# A nanobody against a winged helix-turn-helix protein, change by change

The surface that this nanobody covered was made mostly of loops, with a stretch of strand and a small part of a helix, and it mixed nonpolar side chains with polar ones. It belonged to the target, a winged helix-turn-helix domain-containing protein from Streptosporangiaceae.

Target sequence: MVGSQESAPQWRQDRARWKQAYDILRGQLERGEYKTGFPIPSLNQLEQQFPDLARNTIRKAVDRLEREGFVRAEVGVGTFVRPSDEWEPTGD

Starting nanobody, 116 residues: QLQLVESGGGLVQAGGSLRLSCTASGSAEWMFWFRQGPGKEREFVAVITVSSGSLYYVDSVKGRFTISRDNAKNTLYLQMNSLKSEDTAVYYCAALVIGPDYQAYWGKGTRVTVSS

Structure prediction before any mutation:
């Protein structure tokens, strides 16, 4: 294991946790794990997926996804996947 | 495996009303109406969250359409009022079942034709 001794830890310490959560969720969207027109998991469900993250940290990741056109949040209803031709991800 | 059966479609004059029904064979977290007009892609119309009853509508139907659910009958409704010719479409009931694999289920659709 040259260069890496970490077994699948959830979070790197040298990078913001919200951005790591964003990268995971963006990867799921880009692989088609959530269908266009349907919601991604709720904040409650995402808290179960990311048990070590505060709710506001998860919300920050989702807010970035919305700004980049992956999803559209509807308060009290859900966060819906937009058509992939509307996605404008950054290269960060 | 979830089955969805729509009914209530038909021919109606502009300004008229129809009520669509969708009977589900089981439970889901979200229930939806989608529609597909002639030569168009399928589009979202409305959603209800089963646990909380929260609602959302596409802007073009707000104030005219009402989504509702009868929990005892496991039936989803769409009350469509003030119908316009652009509402002509096949209307699909859809459901999303909670799980890691996200399972979407679709009905066969019911045709609504709005004549001018």
């Amino acid at each position: 294991m040259v260069g890496s001794q970490e077994s699948a830890p959830q979070w790197r310490q040298d990078r913001a946790r919200w951005k790591q959560a964003y990268d995971i969720l963006r990867g799921q969207l880009e692989r088609g794990e959530y269908k266009t027109g349907f919601p991604i998991p709720s904040l409650n469900q995402l808290e179960q997926q990311f048990p070590d993250l505060a709710r506001n940290t998860i919300r920050k990741a989702v807010d970035r996804l919305e700004r980049e056109g992956f999803v559209r949040a509807e308060v009290g209803v859900g966060t819906f996947v937009r058509p992939s031709d509307e996605w404008e991800p950054t290269g960060d | 495996q979830l089955q969805l059966v729509e009914s209530g479609g038909g021919l109606v004059q502009a300004g008229g009303s129809l009520r669509l029904s969708c009977t589900a064979s089981g439970s889901a977290e979200w229930m939806f109406w989608f529609r597909q007009g002639p030569g168009k892609e399928r589009e979202f119309v409305a959603v209800i969250t089963v646990s909380s009853g929260s609602l959302y509508y596409v802007d073009s139907v707000k104030g005219r359409f009402t989504i509702s659910r009868d929990n005892a009958k496991n039936t989803l409704y769409l009350q469509m009022n003030s119908l316009k010719s652009e509402d002509t479409a096949v209307y699909y009931c859809a459901a999303l079942v909670i799980g890691p694999d996200y399972q979407a289920y679709w009905g066969k659709g019911t045709r609504v034709t709005v004549s001018s």

All structures were computed, and every shift in binding reflects a model's assessment of the interface, not a measurement. Each mutant was made from the best design so far, the incumbent, and compared with it. Residues are numbered sequentially along each chain, not by an antibody scheme, and CDR1 to CDR3 are the nanobody's variable loops.

## Val47→Tyr and Ala104→Trp

The first mutant put large aromatics at binder Val47, just before CDR2, and Ala104, in CDR3. Neither old residue had assignable contacts, because the starting design could not be placed reliably on the target. The model suggested that the pair hindered recognition. The mutant's placement was also uncertain, and neither change could be blamed alone.

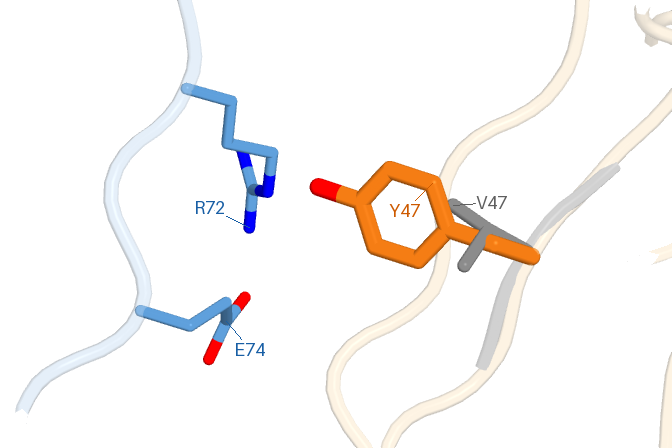
Val47→Tyr beside target Arg72 and Glu74, with the old side chain gray, the new one orange and target residues blue. Throughout, dashed lines are the polar contacts of just the one model drawn; the text counts only contacts that most of the models share.

## Phe32→Gly

This change removed the side chain of binder Phe32, just after CDR1, whose partners were unknown. Predicted recognition was about equal to the incumbent's. With neither design settled on the target, the tie said little about the ring's value.

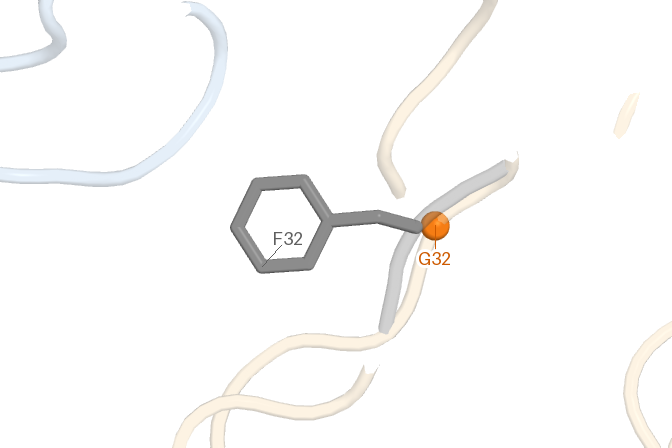
Phe32→Gly, with no target residue near enough to draw.

## Trp30→Met

Binder Trp30, in CDR1 and likewise without defined contacts, traded its rigid indole for a flexible thioether. Computed binding was essentially unaltered. No dependable pose emerged to interpret, and tryptophan stayed.

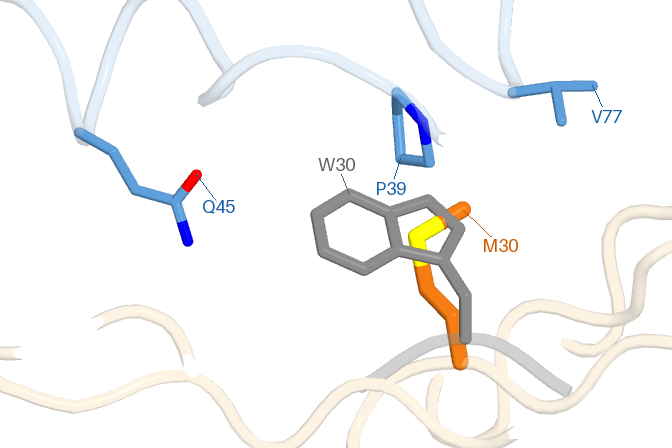
Trp30→Met with target Pro39, Gln45 and Val77.

## Phe32→Gly and Leu55→Thr

Glycine at binder position 32 was next paired with a smaller, more polar residue at Leu55, in the CDR2 region. Neither old side chain had a known partner. The pair left the modelled hold on the target about as it was. The pose remained unresolved, and the starting design remained the incumbent.

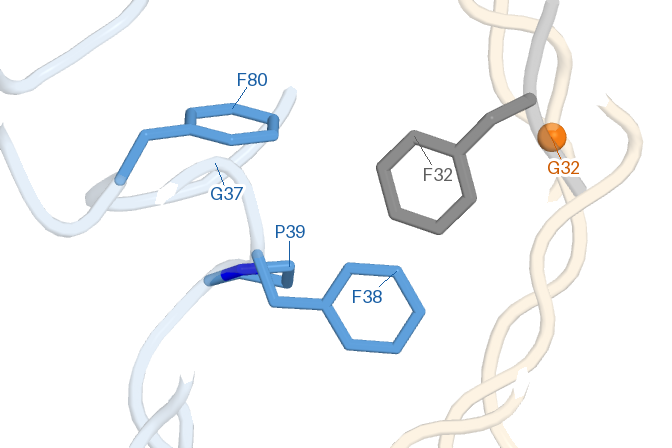
Phe32→Gly with target Gly37, Phe38, Pro39 and Phe80.

## Ala94→Gly

Binder Ala94, at the base of CDR3 and with no assigned contact, lost its methyl group. In the prediction, this rendered the binder less sticky toward the target. Glycine may have loosened the base of the loop, but there was no trustworthy pose to support that idea.

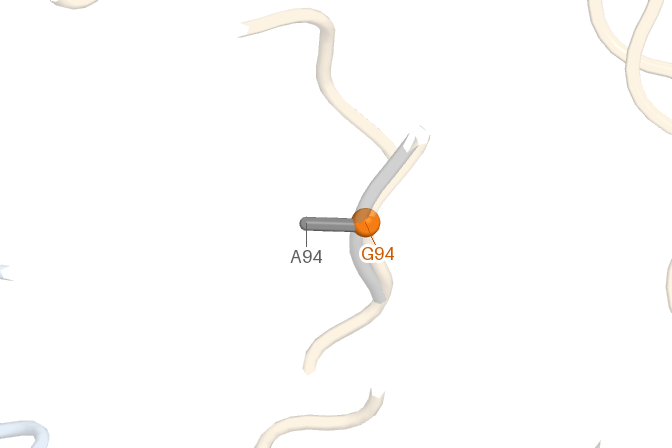
Ala94→Gly, with no target residue within drawing distance.

## Ala104→Ile

Binder Ala104, still without defined partners, received a larger, branched aliphatic side chain. The model suggested that this greatly enhanced recognition, and the mutant became the incumbent.

The complex now had a credible pose, with Ile104 resting against target Lys35 and Phe38. A lysine's hydrocarbon stem and a phenyl ring both offer nonpolar surface, which isoleucine probably reached where alanine fell short.

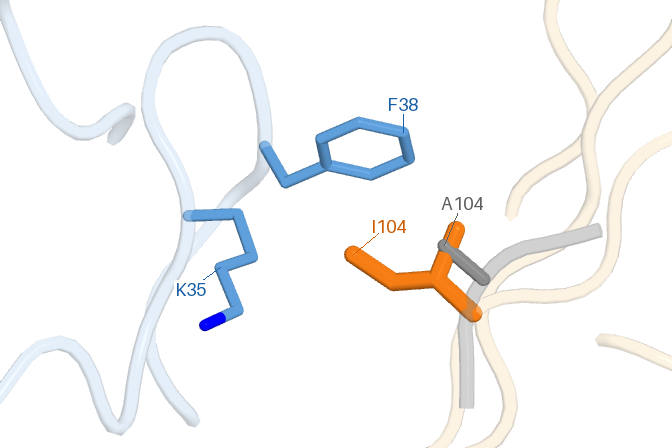
Ala104→Ile with target Lys35 and Phe38.

## Tyr102→Leu

Leucine replaced binder Tyr102, a CDR3 residue that lay against target Tyr34 and hydrogen-bonded to the backbone of target Pro39. Predicted recognition was far poorer than in the incumbent, and the binder no longer had a reliable placement. Leucine has neither a flat ring nor a hydroxyl, so it probably could not reproduce tyrosine's combination of packing and polar bonding.

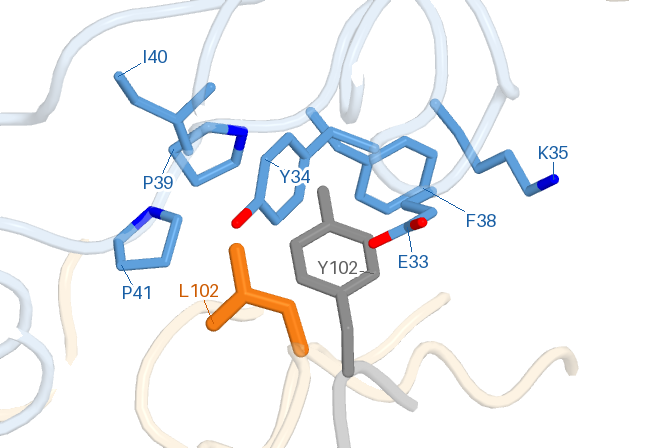
Tyr102→Leu with target residues including Tyr34, Phe38 and Pro39.

## Phe32→Ile and Ile104→Phe

Two binder positions exchanged residue types. Phe32 had contacted target Phe38 and Pro39, while Ile104 had met target Lys35 and Phe38. Computed binding was much weaker, and the pose became uncertain. Overall composition was unchanged, which suggested that shape around target Phe38 mattered beyond hydrophobicity, although the loss could not be divided between the changes.

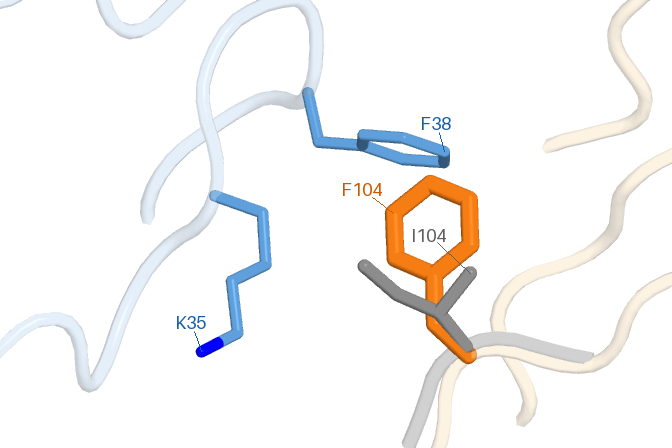
Ile104→Phe with target Lys35 and Phe38.

## Ala94→Phe

Binder Ala94, which touched target Phe38 in the incumbent, gained a phenyl ring. This left the predicted hold far looser, with no dependable pose. The ring probably lacked room. Since glycine had also fared worse in the starting design, a methyl group seemed about the size this position accommodated.

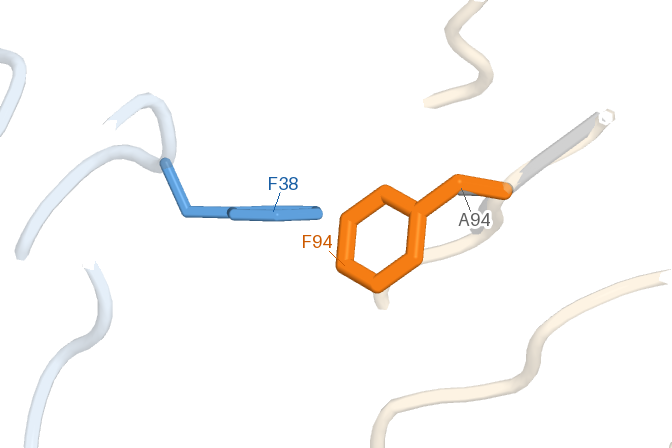
Ala94→Phe with target Phe38.

## Trp30→Leu

Leucine took the place of binder Trp30, which had rested on target Pro39 and hydrogen-bonded to the backbone of target Val77. In the model, this made the binder much less sticky, and its placement became unclear. An indole offers proline a broad face and also carries an NH donor, and leucine's lack of both was a plausible cause.

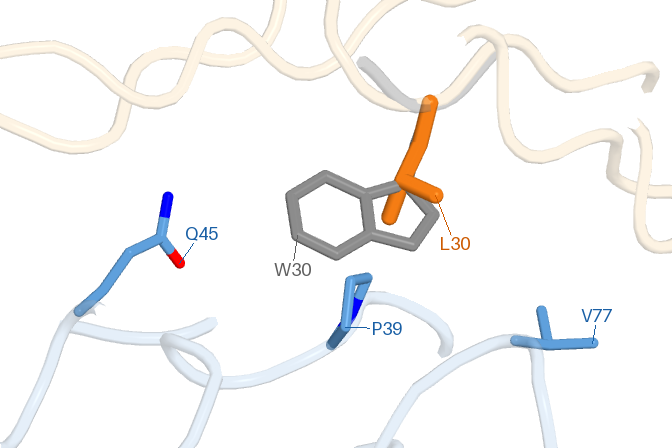
Trp30→Leu with target Pro39, Gln45 and Val77.

## Trp30→Met and Leu96→Ile

Binder Trp30, the partner of target Pro39 and Val77, became methionine, while Leu96 in CDR3, which touched target Phe38 and Pro39, became isoleucine. The model suggested that together they hindered recognition.

Met30 still reached target Pro39 and Ile96 kept both partners, but the hydrogen bond to target Val77 disappeared, as did contact between binder Ile98 and target Gln45. Either change could have contributed. Methionine's earlier tie had come in a design with no settled interface to lose.

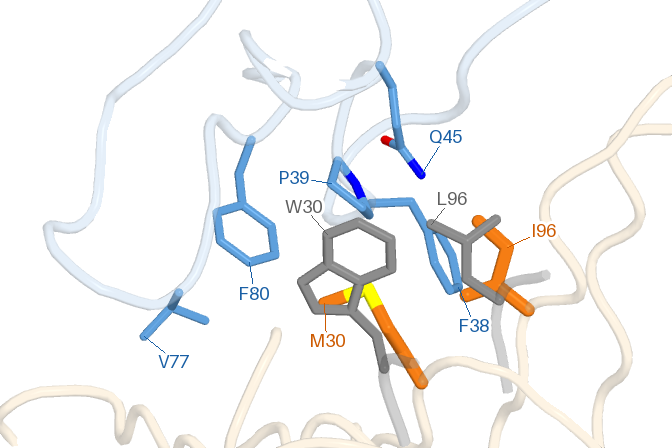
Trp30→Met and Leu96→Ile with target Phe38, Pro39, Gln45, Val77 and Phe80.

## Thr49→Asn and Tyr56→His

In and beside CDR2, asparagine replaced binder Thr49, which touched target Val77, and histidine replaced Tyr56, which lay against target Glu74. Predicted recognition improved over the incumbent, and both changes were carried forward.

His56 stayed against target Glu74, while Asn49 had no consistent partner. Elsewhere, binder Glu29 gained a hydrogen bond to target Gln45, and binder Trp30 exchanged its hydrogen bond for packing against target Val77 and Phe80. The benefit may have come from this resettling, but neither change was tested alone.

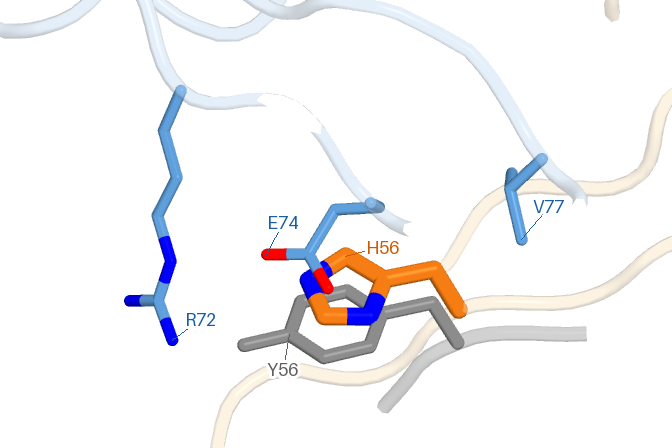
Tyr56→His with target Arg72, Glu74 and Val77.

## Ser54→Gly

Binder Ser54, in CDR2, gave up its side chain, having hydrogen-bonded to the backbone of target Gly76 and touched target Val77. Computed binding was tighter, and glycine was kept.

Gly54 only grazed those residues, but binder Trp30 and Asn49 now both bonded to the backbone of target Val77, against which Asn49 also packed. The bond from binder Glu29 to target Gln45 was lost, along with Trp30's packing against target Val77 and Phe80. Glycine's small size and flexibility may have let neighboring residues sit better, outweighing the lost contacts.

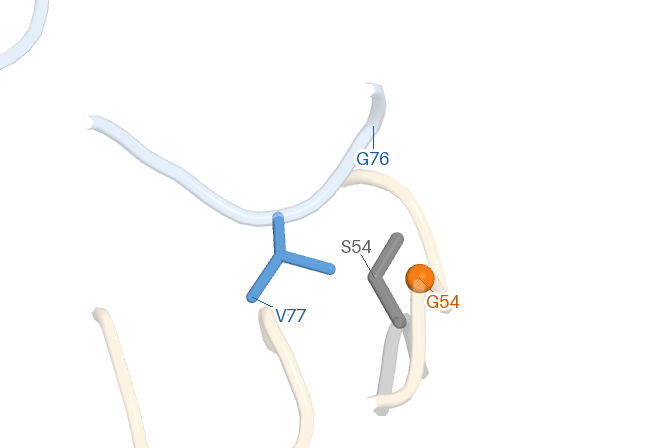
Ser54→Gly with target Gly76 and Val77.

## Leu96→Ile

Binder Leu96, by now touching only target Pro39, was changed to its isomer. This left the modelled hold looser than the incumbent's.

Ile96 reached target Phe38 as well as Pro39, and binder Val47 met target Val77, but binder Ile98 lost target Pro41. Branching nearer the backbone may have nudged CDR3 out of position. Added contacts did not guarantee a better design.

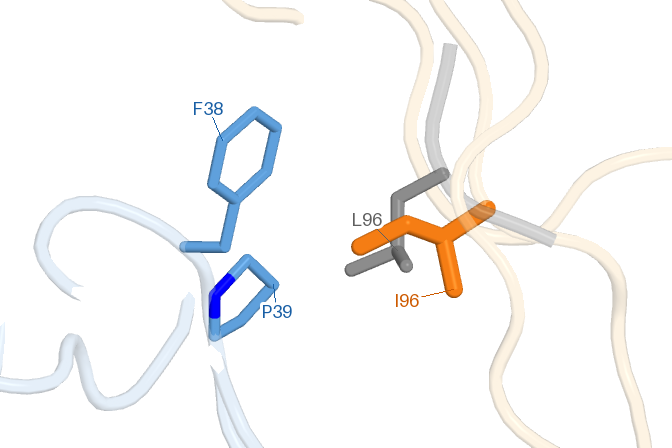
Leu96→Ile with target Phe38 and Pro39.

## Trp30→Ser and Leu96→Phe

This mutant shrank binder Trp30 and enlarged Leu96. Both had touched target Pro39, and the tryptophan had also bonded to the backbone of target Val77. The pair rendered the binder far less sticky in the prediction.

Phe96 kept contact with target Pro39, but Ser30 merely brushed target Val77. New contacts from binder Glu29, Phe32 and Val47 to target Gln45, Phe80 and Val77, respectively, did not compensate. Losing the indole was a likely cause, given Trp30→Leu, though Phe96 may have contributed.

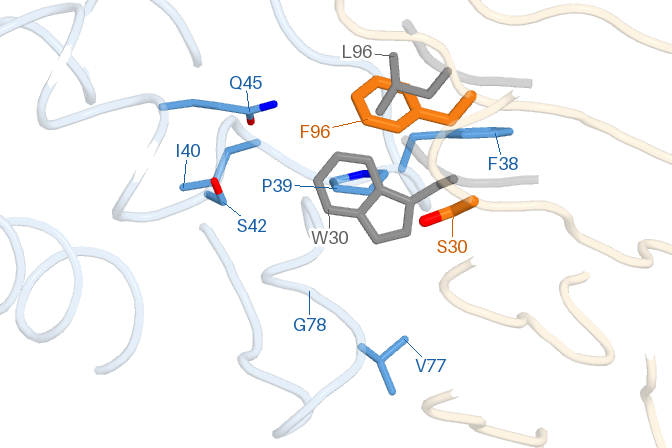
Trp30→Ser and Leu96→Phe with target residues including Phe38, Pro39, Gln45 and Val77.

## Phe32→Ile

Binder Phe32, lying against target Phe38 and Pro39, became isoleucine, this time on its own. The model suggested that the change hindered recognition.

Ile32 retained only target Phe38. Binder Trp30 and Asn49 lost their bonds to the backbone of target Val77, and Asn49 lost its packing there too. Trp30 instead leaned on target Val77 and Phe80, and binder Glu29 bonded to target Gln45. The ring had seemed dispensable in the starting design, but once an interface had formed it probably helped keep the binder aligned.

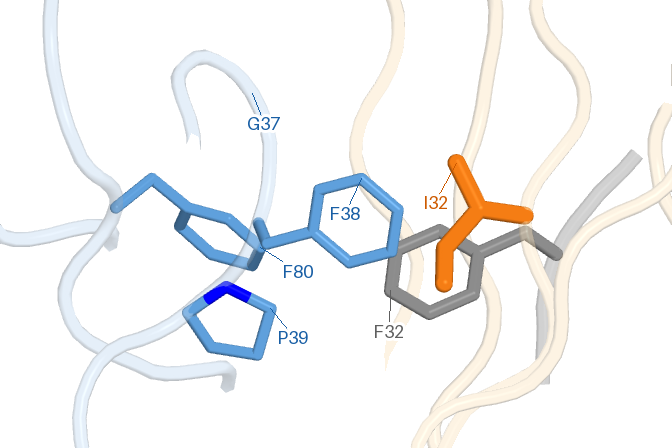
Phe32→Ile with target Gly37, Phe38, Pro39 and Phe80.

## Glu29→Asp and Ile98→Val

Two binder side chains each lost a carbon: Glu29 in CDR1, which only skimmed target Gln45, and Ile98 in CDR3, which contacted target Pro41 and Gln45. Predicted recognition was better than in the incumbent, and both changes were kept.

Asp29 hydrogen-bonded to target Gln45, while Val98 preserved both of isoleucine's contacts. The shorter pair may have fitted more neatly around that glutamine, although their separate contributions remained unknown.

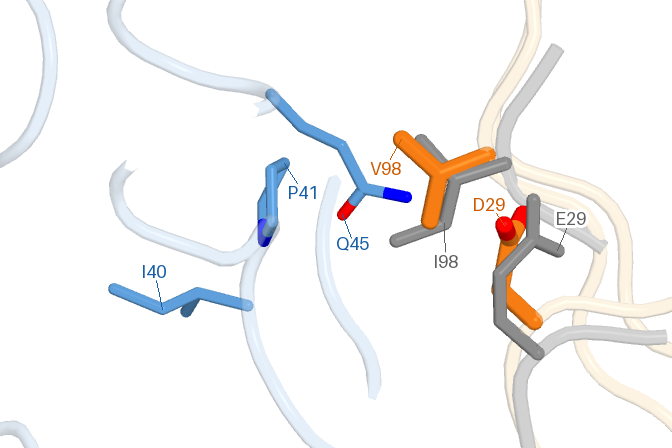
Glu29→Asp and Ile98→Val with target Ile40, Pro41 and Gln45.

## What this target wants from a binder

That last mutant was the best overall, with predicted binding far better than the start's. It carried Glu29→Asp, Thr49→Asn, Ser54→Gly, Tyr56→His, Ile98→Val and Ala104→Ile.

Final sequence: QLQLVESGGGLVQAGGSLRLSCTASGSADWMFWFRQGPGKEREFVAVINVSSGGLHYVDSVKGRFTISRDNAKNTLYLQMNSLKSEDTAVYYCAALVVGPDYQIYWGKGTRVTVSS

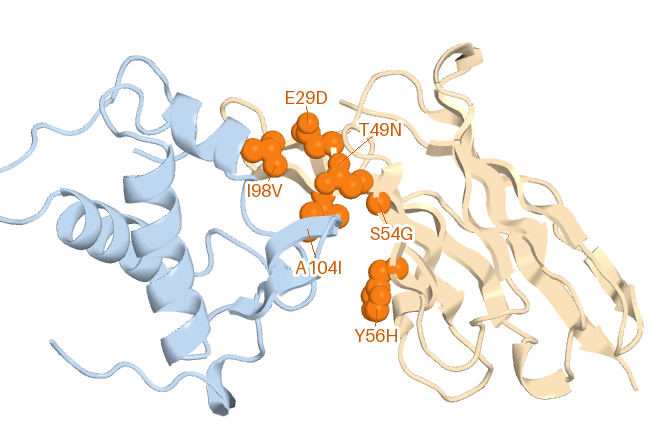
The final complex, with the target pale blue, the binder pale orange and side chains that differ from the start as orange spheres.

The predictions favored a closely fitted nonpolar cover over target Phe38 and Pro39, supplied by binder Trp30, Phe32, Phe34, Leu96, Ile104 and Trp106, though Phe34 and Trp106 were never varied. Isoleucine at 104 gave the largest gain. At binder positions 30 and 102, the preference was for aromatics that could both pack and hydrogen-bond to the target's backbone.

Around that core, the predictions favored glycine at binder position 54, with binder Asn49 and Ser52 bonding to the backbone of target Val77 and Gly76, respectively. Binder His56 lay against target Glu74, and the short Asp29 and Val98 met target Gln45. Support for the changes at 49 and 56, and at 29 and 98, came only in pairs.

The predictions argued against replacing binder Trp30, Phe32 or Tyr102 with aliphatic residues, moving the branch at Leu96, or either shrinking or greatly enlarging Ala94. On this surface, one hydrophobic side chain was seldom a substitute for another.